Side-chain substitutions in a minibinder against a universal stress protein

The starting design is a 64-residue minibinder that lays one strand along a strand of its target, a universal stress protein from Gammaproteobacteria, and rests a helix against the neighboring surface. The structures and effects on binding described here come from a structure prediction model, so they are plausible estimates and not measurements.

Target sequence: MDKILVPVDGSDQSAKAAQWASRLAAQLGASLTLLHVHHVPGSEALGLNSLERSEIDQIERRIAGPSFAKARALMDSSVNAETLVGIGEPADEIVALAKKHGATLIVMGTRGQSLAREILLGSVSEKVIRHAHCAVTVVR

Starting binder sequence: MSDYRAIVEFLDEDGGEVILVLPGPRVSKEELTRRAERYLRAHARAVFGVSIDELPYEFRIEER

Modelled complex:
Amino acid sequence: MDKILVPVDGSDQSAKAAQWASRLAAQLGASLTLLHVHHVPGSEALGLNSLERSEIDQIERRIAGPSFAKARALMDSSVNAETLVGIGEPADEIVALAKKHGATLIVMGTRGQSLAREILLGSVSEKVIRHAHCAVTVVR
Amino acid sequence: MSDYRAIVEFLDEDGGEVILVLPGPRVSKEELTRRAERYLRAHARAVFGVSIDELPYEFRIEER
């Protein structure tokens, strides 16, 4: 069974990617997981082991929740997405969690793709494409 | 055996570009083509309600 992972960050492009992924999940009979990576530079990530559970829960609710909600607003209503939160460098976390959770496809949006029809992939999507072990769809 | 990837490019219903990239380590070009076609067919039906024969797309395989 296909497992689709969709990184979301609250942007319109990540919400469009979730919409695409939900239509595809319905067509493939795939499961879909929304992933939010809270970007924490390496030095702050080392301090995360000292965070209390209530602080981690608040990060999930306050930071990840709006990103999930924006994506769900555009998604196919027949698709029930699970949610997952990662903390760290976005591209690294996306690749690692995709592998850990057995994702067969990553669907993500891009940023800065505007006027010239030339494709400028975001730095996160470029790194994911380069390092992912599974298929990657980029929606613009 | 060289690592390959398949790249499929097409336009969505709003004219936005969609790029599908499949890694192909330890699989033949024929298998990679079959996998790409499976995803492309699903994309075409999910988004456009059409078969892949009706969706303009570009397909290539390249070495990583």

The binder's second strand makes backbone hydrogen bonds from Glu17, Ile19 and Val21 to target Arg140, Val138 and Val136, respectively. Binder Phe10, Asp12, Val18, His43 and Val47 gather around target Trp20, while Arg38 and Tyr39 on the binder's helix reach target Asp2. Each design below alters the incumbent, the best binder so far, and is compared with it.

What does Phe10Ile/Leu20Val do? Binder Phe10, on the first strand, lies against target Trp20, and binder Leu20, on the second, grazes target Leu105, Ala135, Val136 and Thr137.

Result: The design comes out behind in the prediction, with no reliable placement on the target. Both side chains shrink, which may loosen the packing, but their effects cannot be separated.

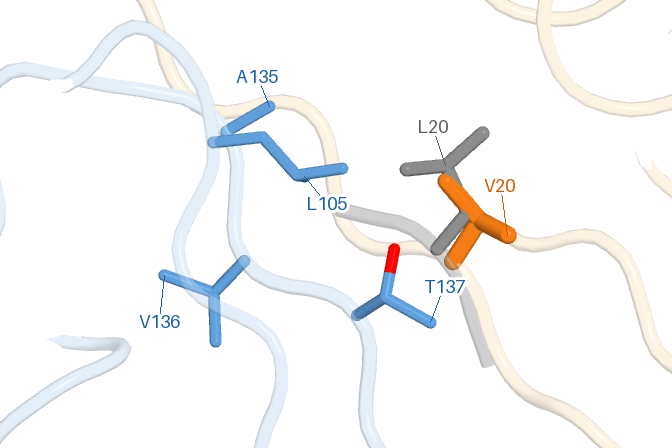
Leu20Val is shown with the old side chain in gray, the new one in orange, and target Leu105, Ala135, Val136 and Thr137 in blue. These views use one predicted model apiece and draw its polar contacts as dashes; the text counts only contacts that most of the models share.

How does Leu20Arg/Leu22Ile fare? On the binder's second strand, Leu20 skims a largely nonpolar patch and Leu22 rests on target Ala135.

Result: The pair is predicted to diminish binding greatly, and the binder's position becomes uncertain. A long, charged arginine probably suits that patch poorly, though the isoleucine may contribute.

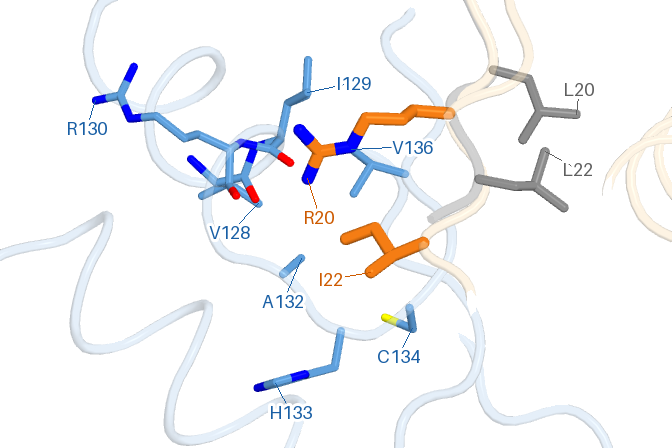
Leu20Arg/Leu22Ile is laid onto the earlier pose near target Ile129, His133, Cys134 and Val136.

What follows from Arg38Lys? This arginine on the binder's helix forms a salt bridge with target Asp2.

Result: Predicted binding is about unchanged, and the incumbent stays. Lysine keeps the salt bridge, suggesting that either long, positive side chain serves.

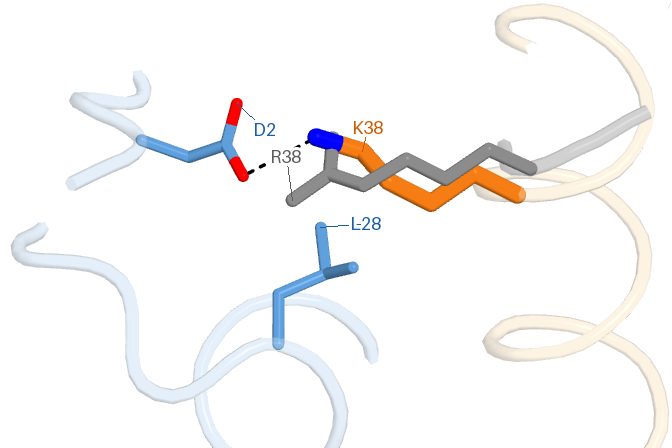
Arg38Lys is shown beside target Asp2 and Leu28.

How does Val47Leu compare? Binder Val47 sits on the helix, touching target Trp20.

Result: The design comes out roughly level in the prediction and is not kept. Leucine still meets target Trp20. Binder Glu17 and Ala46 gain contacts with target Ala116 and Leu24, respectively, and binder His43 gains a hydrogen bond to target Thr137, all without evident benefit.

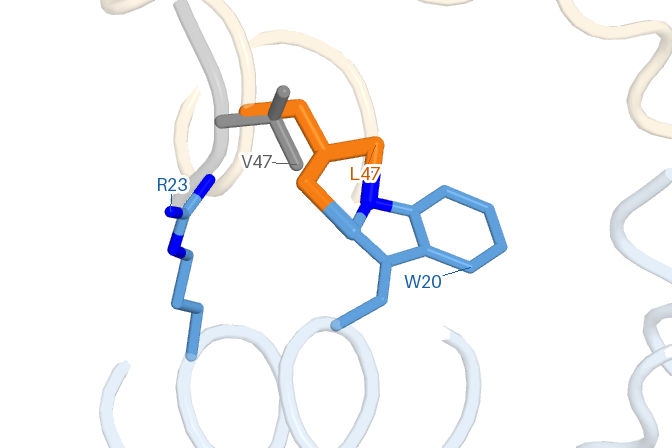
Val47Leu is shown with target Trp20 and Arg23.

What is the effect of His43Asn? The histidine, on the binder's helix, nestles against target Trp20 and Leu24.

Result: This substitution is predicted to diminish binding and leaves no dependable pose. Asparagine may be too short to fill the space beside those residues.

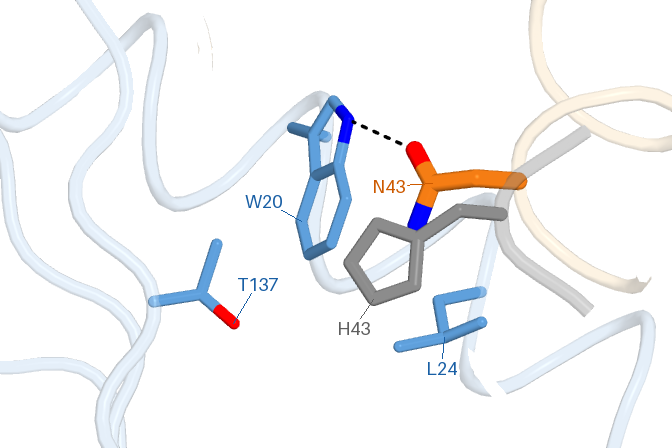
His43Asn appears among target Trp20, Leu24 and Thr137.

What happens with Gly16Trp/Val21Thr, both on the binder's second strand? Gly16 only brushes target Lys16 and Arg140. Binder Val21 contacts target Ile129 and shares a backbone hydrogen bond with target Val136.

Result: The prediction puts this design behind. The new tryptophan reaches target Trp20, Thr137 and Val139, but the threonine loses the backbone bond and makes only glancing contacts. Binder Phe10 also leaves target Trp20, and binder Asp12 loses its salt bridge to target Lys16. The bulky ring may displace its neighbors, or the polar threonine may weaken the strand pairing.

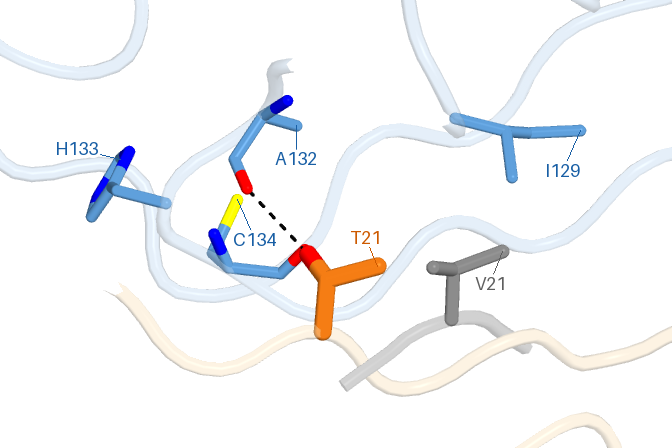
Val21Thr is shown near target Ile129, Ala132, His133 and Cys134, with the old binder laid onto the new pose.

Where does Ile19Val/Pro23Ala/Ala46Asn land? On the binder's second strand, Ile19 touches target Ile119 and pairs with target Val138, while Pro23 meets target Cys134. Ala46, on the binder's helix, lies against target Arg23 and Gln27.

Result: It lands behind in the prediction, without a trustworthy pose. Trimmed nonpolar contacts on the strand or crowding at the helix could each be responsible.

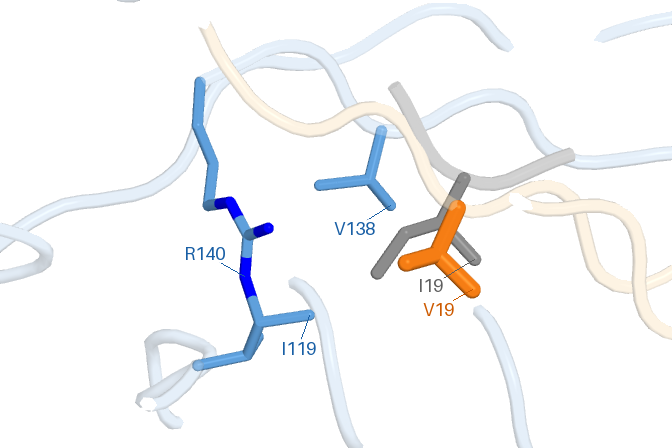
Ile19Val is laid onto the earlier pose beside target Ile119, Val138 and Arg140.

What does Asp12Tyr change? Asp12, on the binder's first strand, forms a salt bridge with target Lys16 and touches target Trp20.

Result: Predicted binding diminishes sharply, and no clear arrangement emerges. Tyrosine removes the charge and adds a large ring where there may be little room.

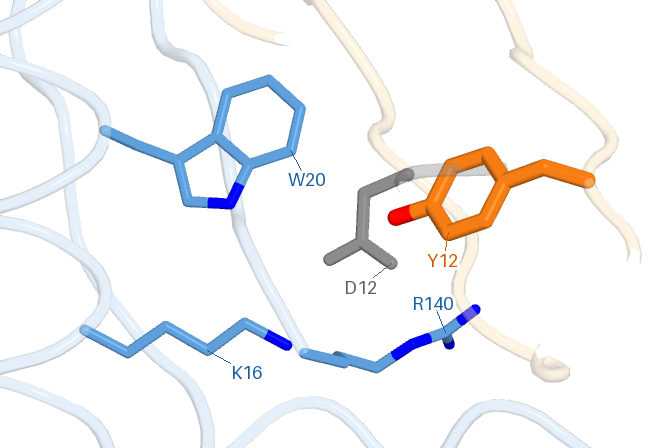
Asp12Tyr is laid onto the earlier pose with target Lys16, Trp20 and Arg140.

How does Val21Pro/Ala46Phe perform? Binder Val21 pairs with target Val136 and touches target Ile129, while binder Ala46 faces target Arg23 and Gln27.

Result: The design comes out far behind in the prediction and cannot be placed with confidence. Proline lacks the backbone NH used in strand pairing, and phenylalanine may collide with the target helix. Either could account for the loss.

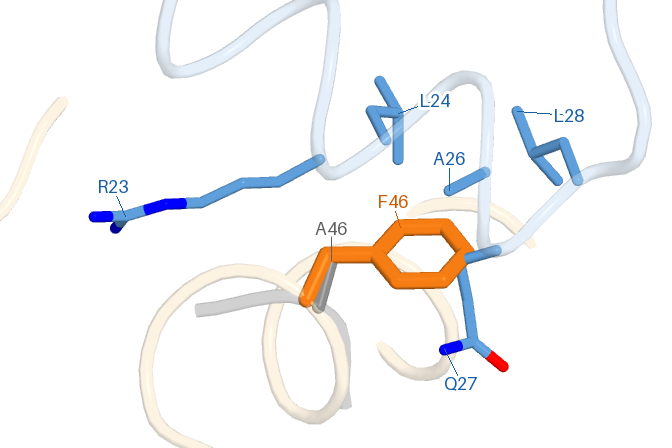
Ala46Phe is laid onto the earlier pose near target Arg23, Leu24, Gln27 and Leu28.

What about Asp12Glu? It lengthens the acidic binder side chain that contacts target Lys16 and Trp20.

Result: Binding is predicted to diminish, and the pose is uncertain. Because the charge is preserved, aspartate's compact shape appears to matter too.

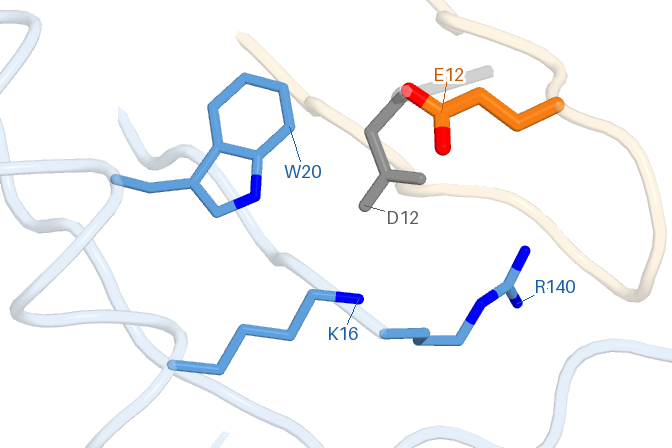
Asp12Glu is laid onto the earlier pose beside target Lys16, Trp20 and Arg140.

What comes of Arg38Asn? A neutral amide replaces the binder arginine that bridges to target Asp2.

Result: This design falls behind in the prediction. Asparagine makes no lasting target contact. Since lysine keeps both the bridge and the predicted binding, the missing charge pair is the likely cause.

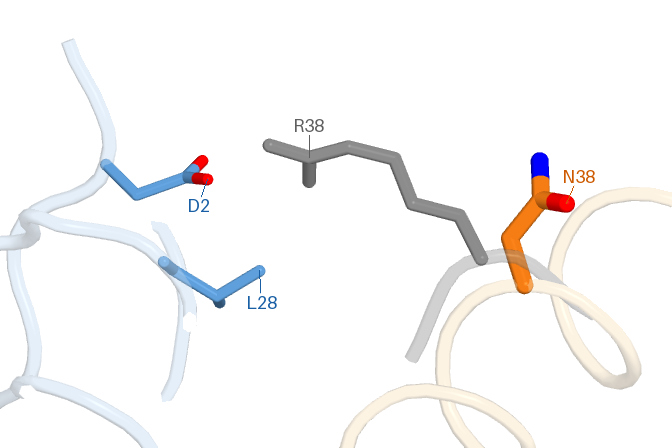
Arg38Asn is shown with target Asp2 and Leu28.

How does Asp12Ile fare? A branched, nonpolar side chain replaces the binder aspartate that meets target Lys16 and Trp20.

Result: It comes out far behind in the prediction, with no settled pose. Both uncharged replacements cost more than glutamate does, suggesting that charge and size each count here.

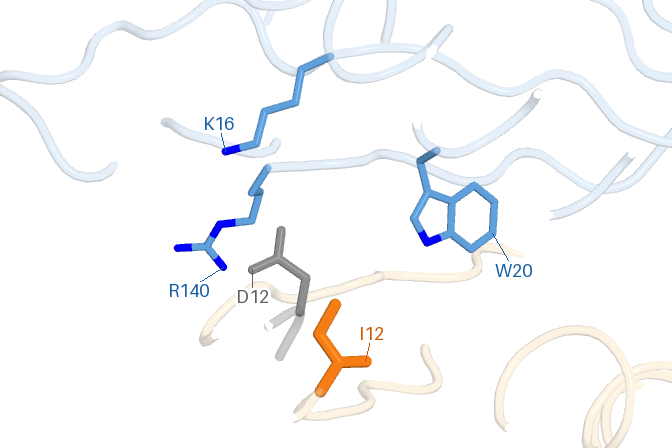
Asp12Ile appears with target Lys16, Trp20 and Arg140.

What does Glu17Pro do? Glu17, on the binder's second strand, lies against target Arg140 and holds it through a backbone hydrogen bond and a salt bridge.

Result: The substitution is predicted to boost binding, and this design becomes the incumbent. Proline gives up both polar links but rests against target Ile119 and Arg140, while binder Val18 gains contact with target Val139. Nonpolar packing and a stiffer backbone may outweigh the lost bonds.

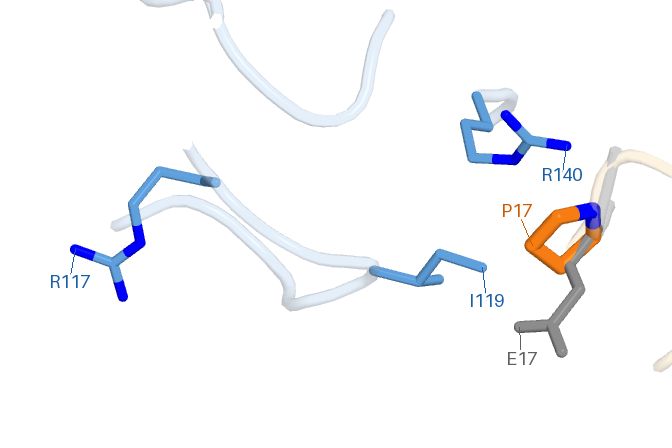
Glu17Pro is shown beside target Arg117, Ile119 and Arg140.

What follows from Pro17Tyr/Ala46Glu/Val47Tyr? Binder Pro17 touches target Ile119 and Arg140, binder Ala46 meets target Arg23 and Gln27, and binder Val47 now only grazes target Arg23.

Result: The prediction places it far behind, with no reliable pose. Every new side chain is larger and proline's rigidity is gone, so crowding or a looser strand is plausible, but no single substitution can be blamed.

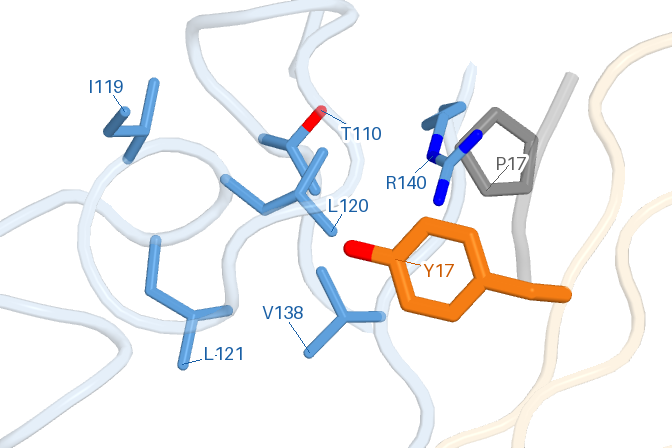
Pro17Tyr is shown near target Ile119, Leu121, Val138 and Arg140.

How does Ile19Leu/Glu37Lys compare? Binder Ile19 shares a backbone hydrogen bond with target Val138, while Glu37, on the binder's helix, has no consistent target contact.

Result: The pair comes out ahead in the prediction, and both are carried forward. Leucine keeps the backbone bond, and lysine finds no steady partner on the target. The contacts do not explain the gain.

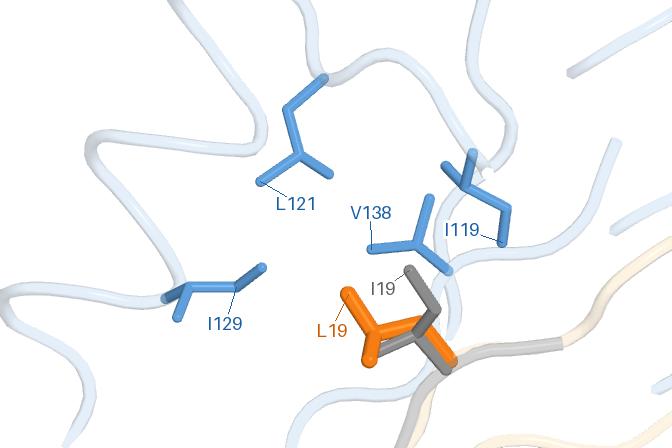
Ile19Leu appears among target Ile119, Leu121, Ile129 and Val138.

What happens with Arg5Lys/Val21Asn/Ala46Tyr? Arg5, on the binder's first strand, brushes target Ile129. Binder Val21 lies against that same residue and pairs with target Val136, and binder Ala46 touches target Gln27.

Result: Together they are predicted to diminish binding greatly. Lysine makes no stable contact, while asparagine and tyrosine keep their predecessors' partners. Elsewhere, binder Phe10, Glu13 and Tyr39 lose their links to target Trp20, Arg23 and Leu28, respectively. Tyrosine's bulk may shift the binder, and a polar asparagine may be a poor neighbor for target Ile129.

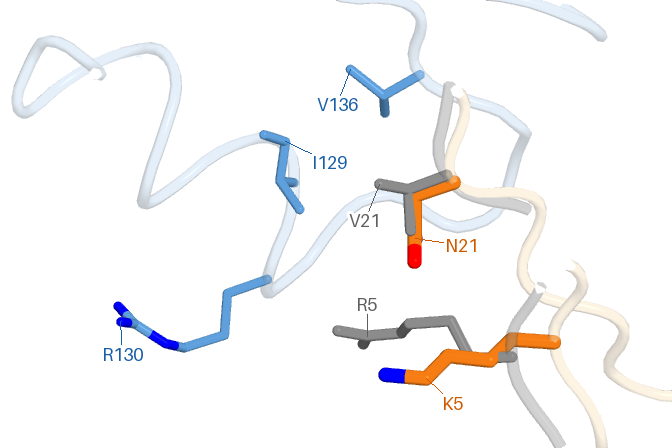
Val21Asn and Arg5Lys are shown with target Ile129, Arg130 and Val136.

What is the effect of Val47Met? In the incumbent, this valine on the binder's helix only just reaches target Arg23.

Result: Methionine is predicted to boost binding and joins the incumbent. It settles against target Trp20, and binder Tyr39 gains a hydrogen bond to target Thr104. Its long, flexible side chain may fit the ring especially well. Leucine also touches that ring without a gain, though in a different background.

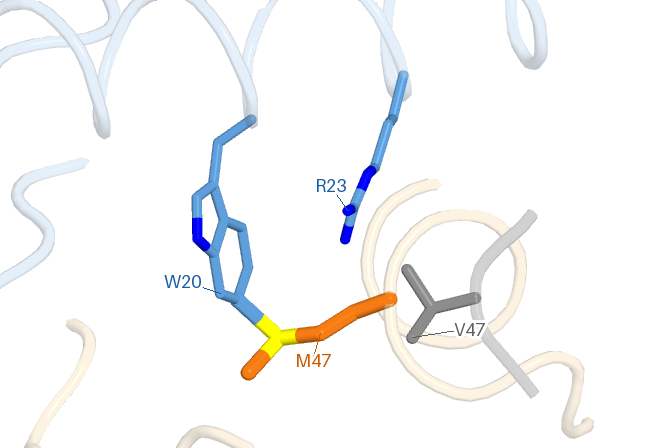
Val47Met is shown beside target Trp20 and Arg23.

Where does Gly16Asp/Leu22Val/His43Gln land? Binder Gly16 grazes target Arg140, and binder Leu22 rests on target Ala135. Binder His43 contacts target Trp20, Leu24 and Thr137, with a hydrogen bond to the threonine.

Result: The design comes out ahead in the prediction and becomes the incumbent. Aspartate lies against target Arg140 and forms a salt bridge with it. Glutamine hydrogen-bonds to target Trp20 and Thr137 while staying against target Trp20 and Leu24. Valine scarcely reaches target Ala135, and binder Pro23 loses contact with target His133. The new polar links probably outweigh the lost packing, although the credit cannot be divided.

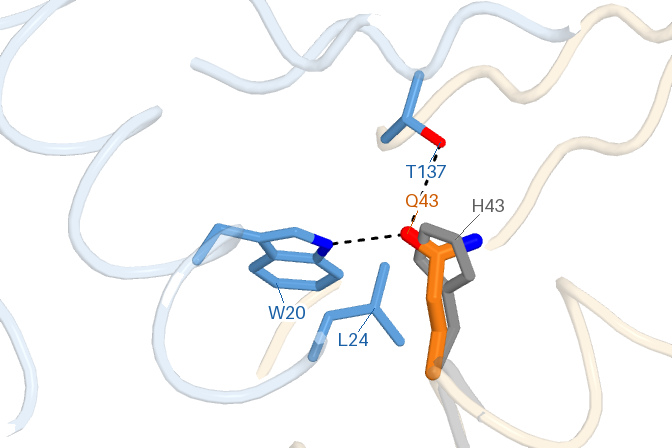
His43Gln appears with target Trp20, Leu24 and Thr137.

What does Ala46Thr change? This alanine on the binder's helix now sits against target Leu24 and Gln27.

Result: Predicted binding diminishes steeply. Threonine touches target Arg23 instead, and binder Glu13 gains a salt bridge to that arginine. However, binder Asp12 leaves target Trp20, and binder Tyr39 and Gln43 lose hydrogen bonds to target Thr104 and Trp20, respectively. Even a modest branched side chain seems enough to push the helices out of alignment.

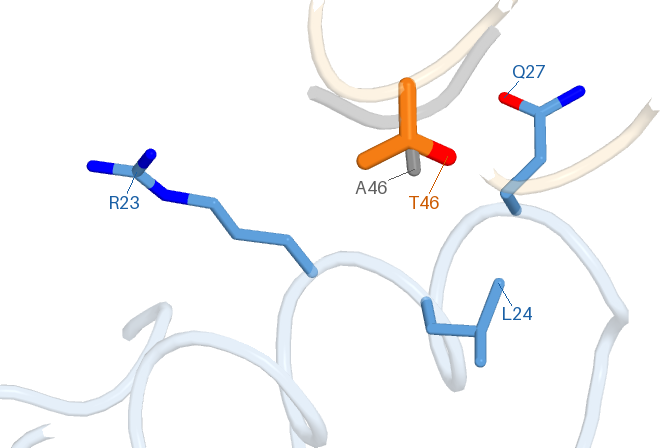
Ala46Thr is shown with target Arg23, Leu24 and Gln27.

The best design overall carries Gly16Asp/Glu17Pro/Ile19Leu/Leu22Val/Glu37Lys/His43Gln/Val47Met. It comes out far ahead of the starting design in the prediction, with a confidently modelled interface.

Final binder sequence: MSDYRAIVEFLDEDGDPVLLVVPGPRVSKEELTRRAKRYLRAQARAMFGVSIDELPYEFRIEER

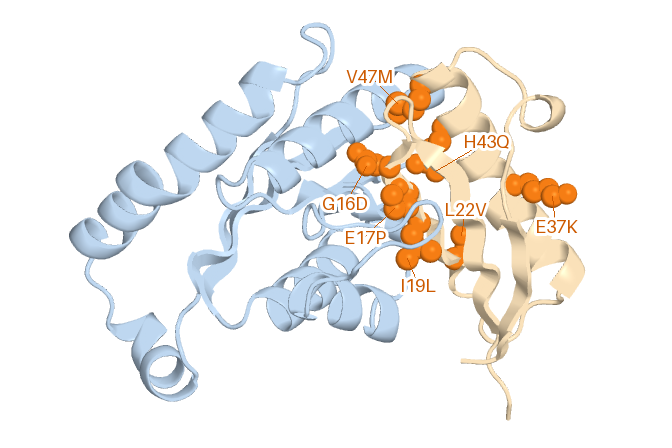
The final complex shows the target in pale blue and the binder in pale orange, with side chains that differ from the start as orange spheres.

Against this target, the predictions favor a binder strand paired with target Val136 and Val138 and carrying nonpolar side chains. Binder Val18 lies on target Trp20 and Val139, and binder Leu19, Val21 and Pro23 lie on target Leu121, Ile129 and Cys134, respectively. Proline is favored at binder position 17, although it is not among the main contacts of the final complex. Binder Asp16 suits target Arg140, but it, Leu19 and Gln43 are supported only as parts of combined substitutions.

Around target Trp20, the predictions favor a binder with aromatic Phe10, short acidic Asp12, flexible nonpolar Met47, and a polar residue at position 43 with the reach of glutamine or histidine. Target Asp2 is best met by arginine or lysine at binder position 38, alongside the hydrogen bond from binder Tyr39, which is never varied.

The predictions argue against replacing binder Asp12 or putting asparagine at binder positions 38 or 43. They also favor keeping binder Ala46 small, since every design that enlarges it falls behind, though only threonine is tested alone. Proline or polar residues at binder position 21, and valine or arginine at position 20, look unfavorable too, on the weaker evidence of combined substitutions.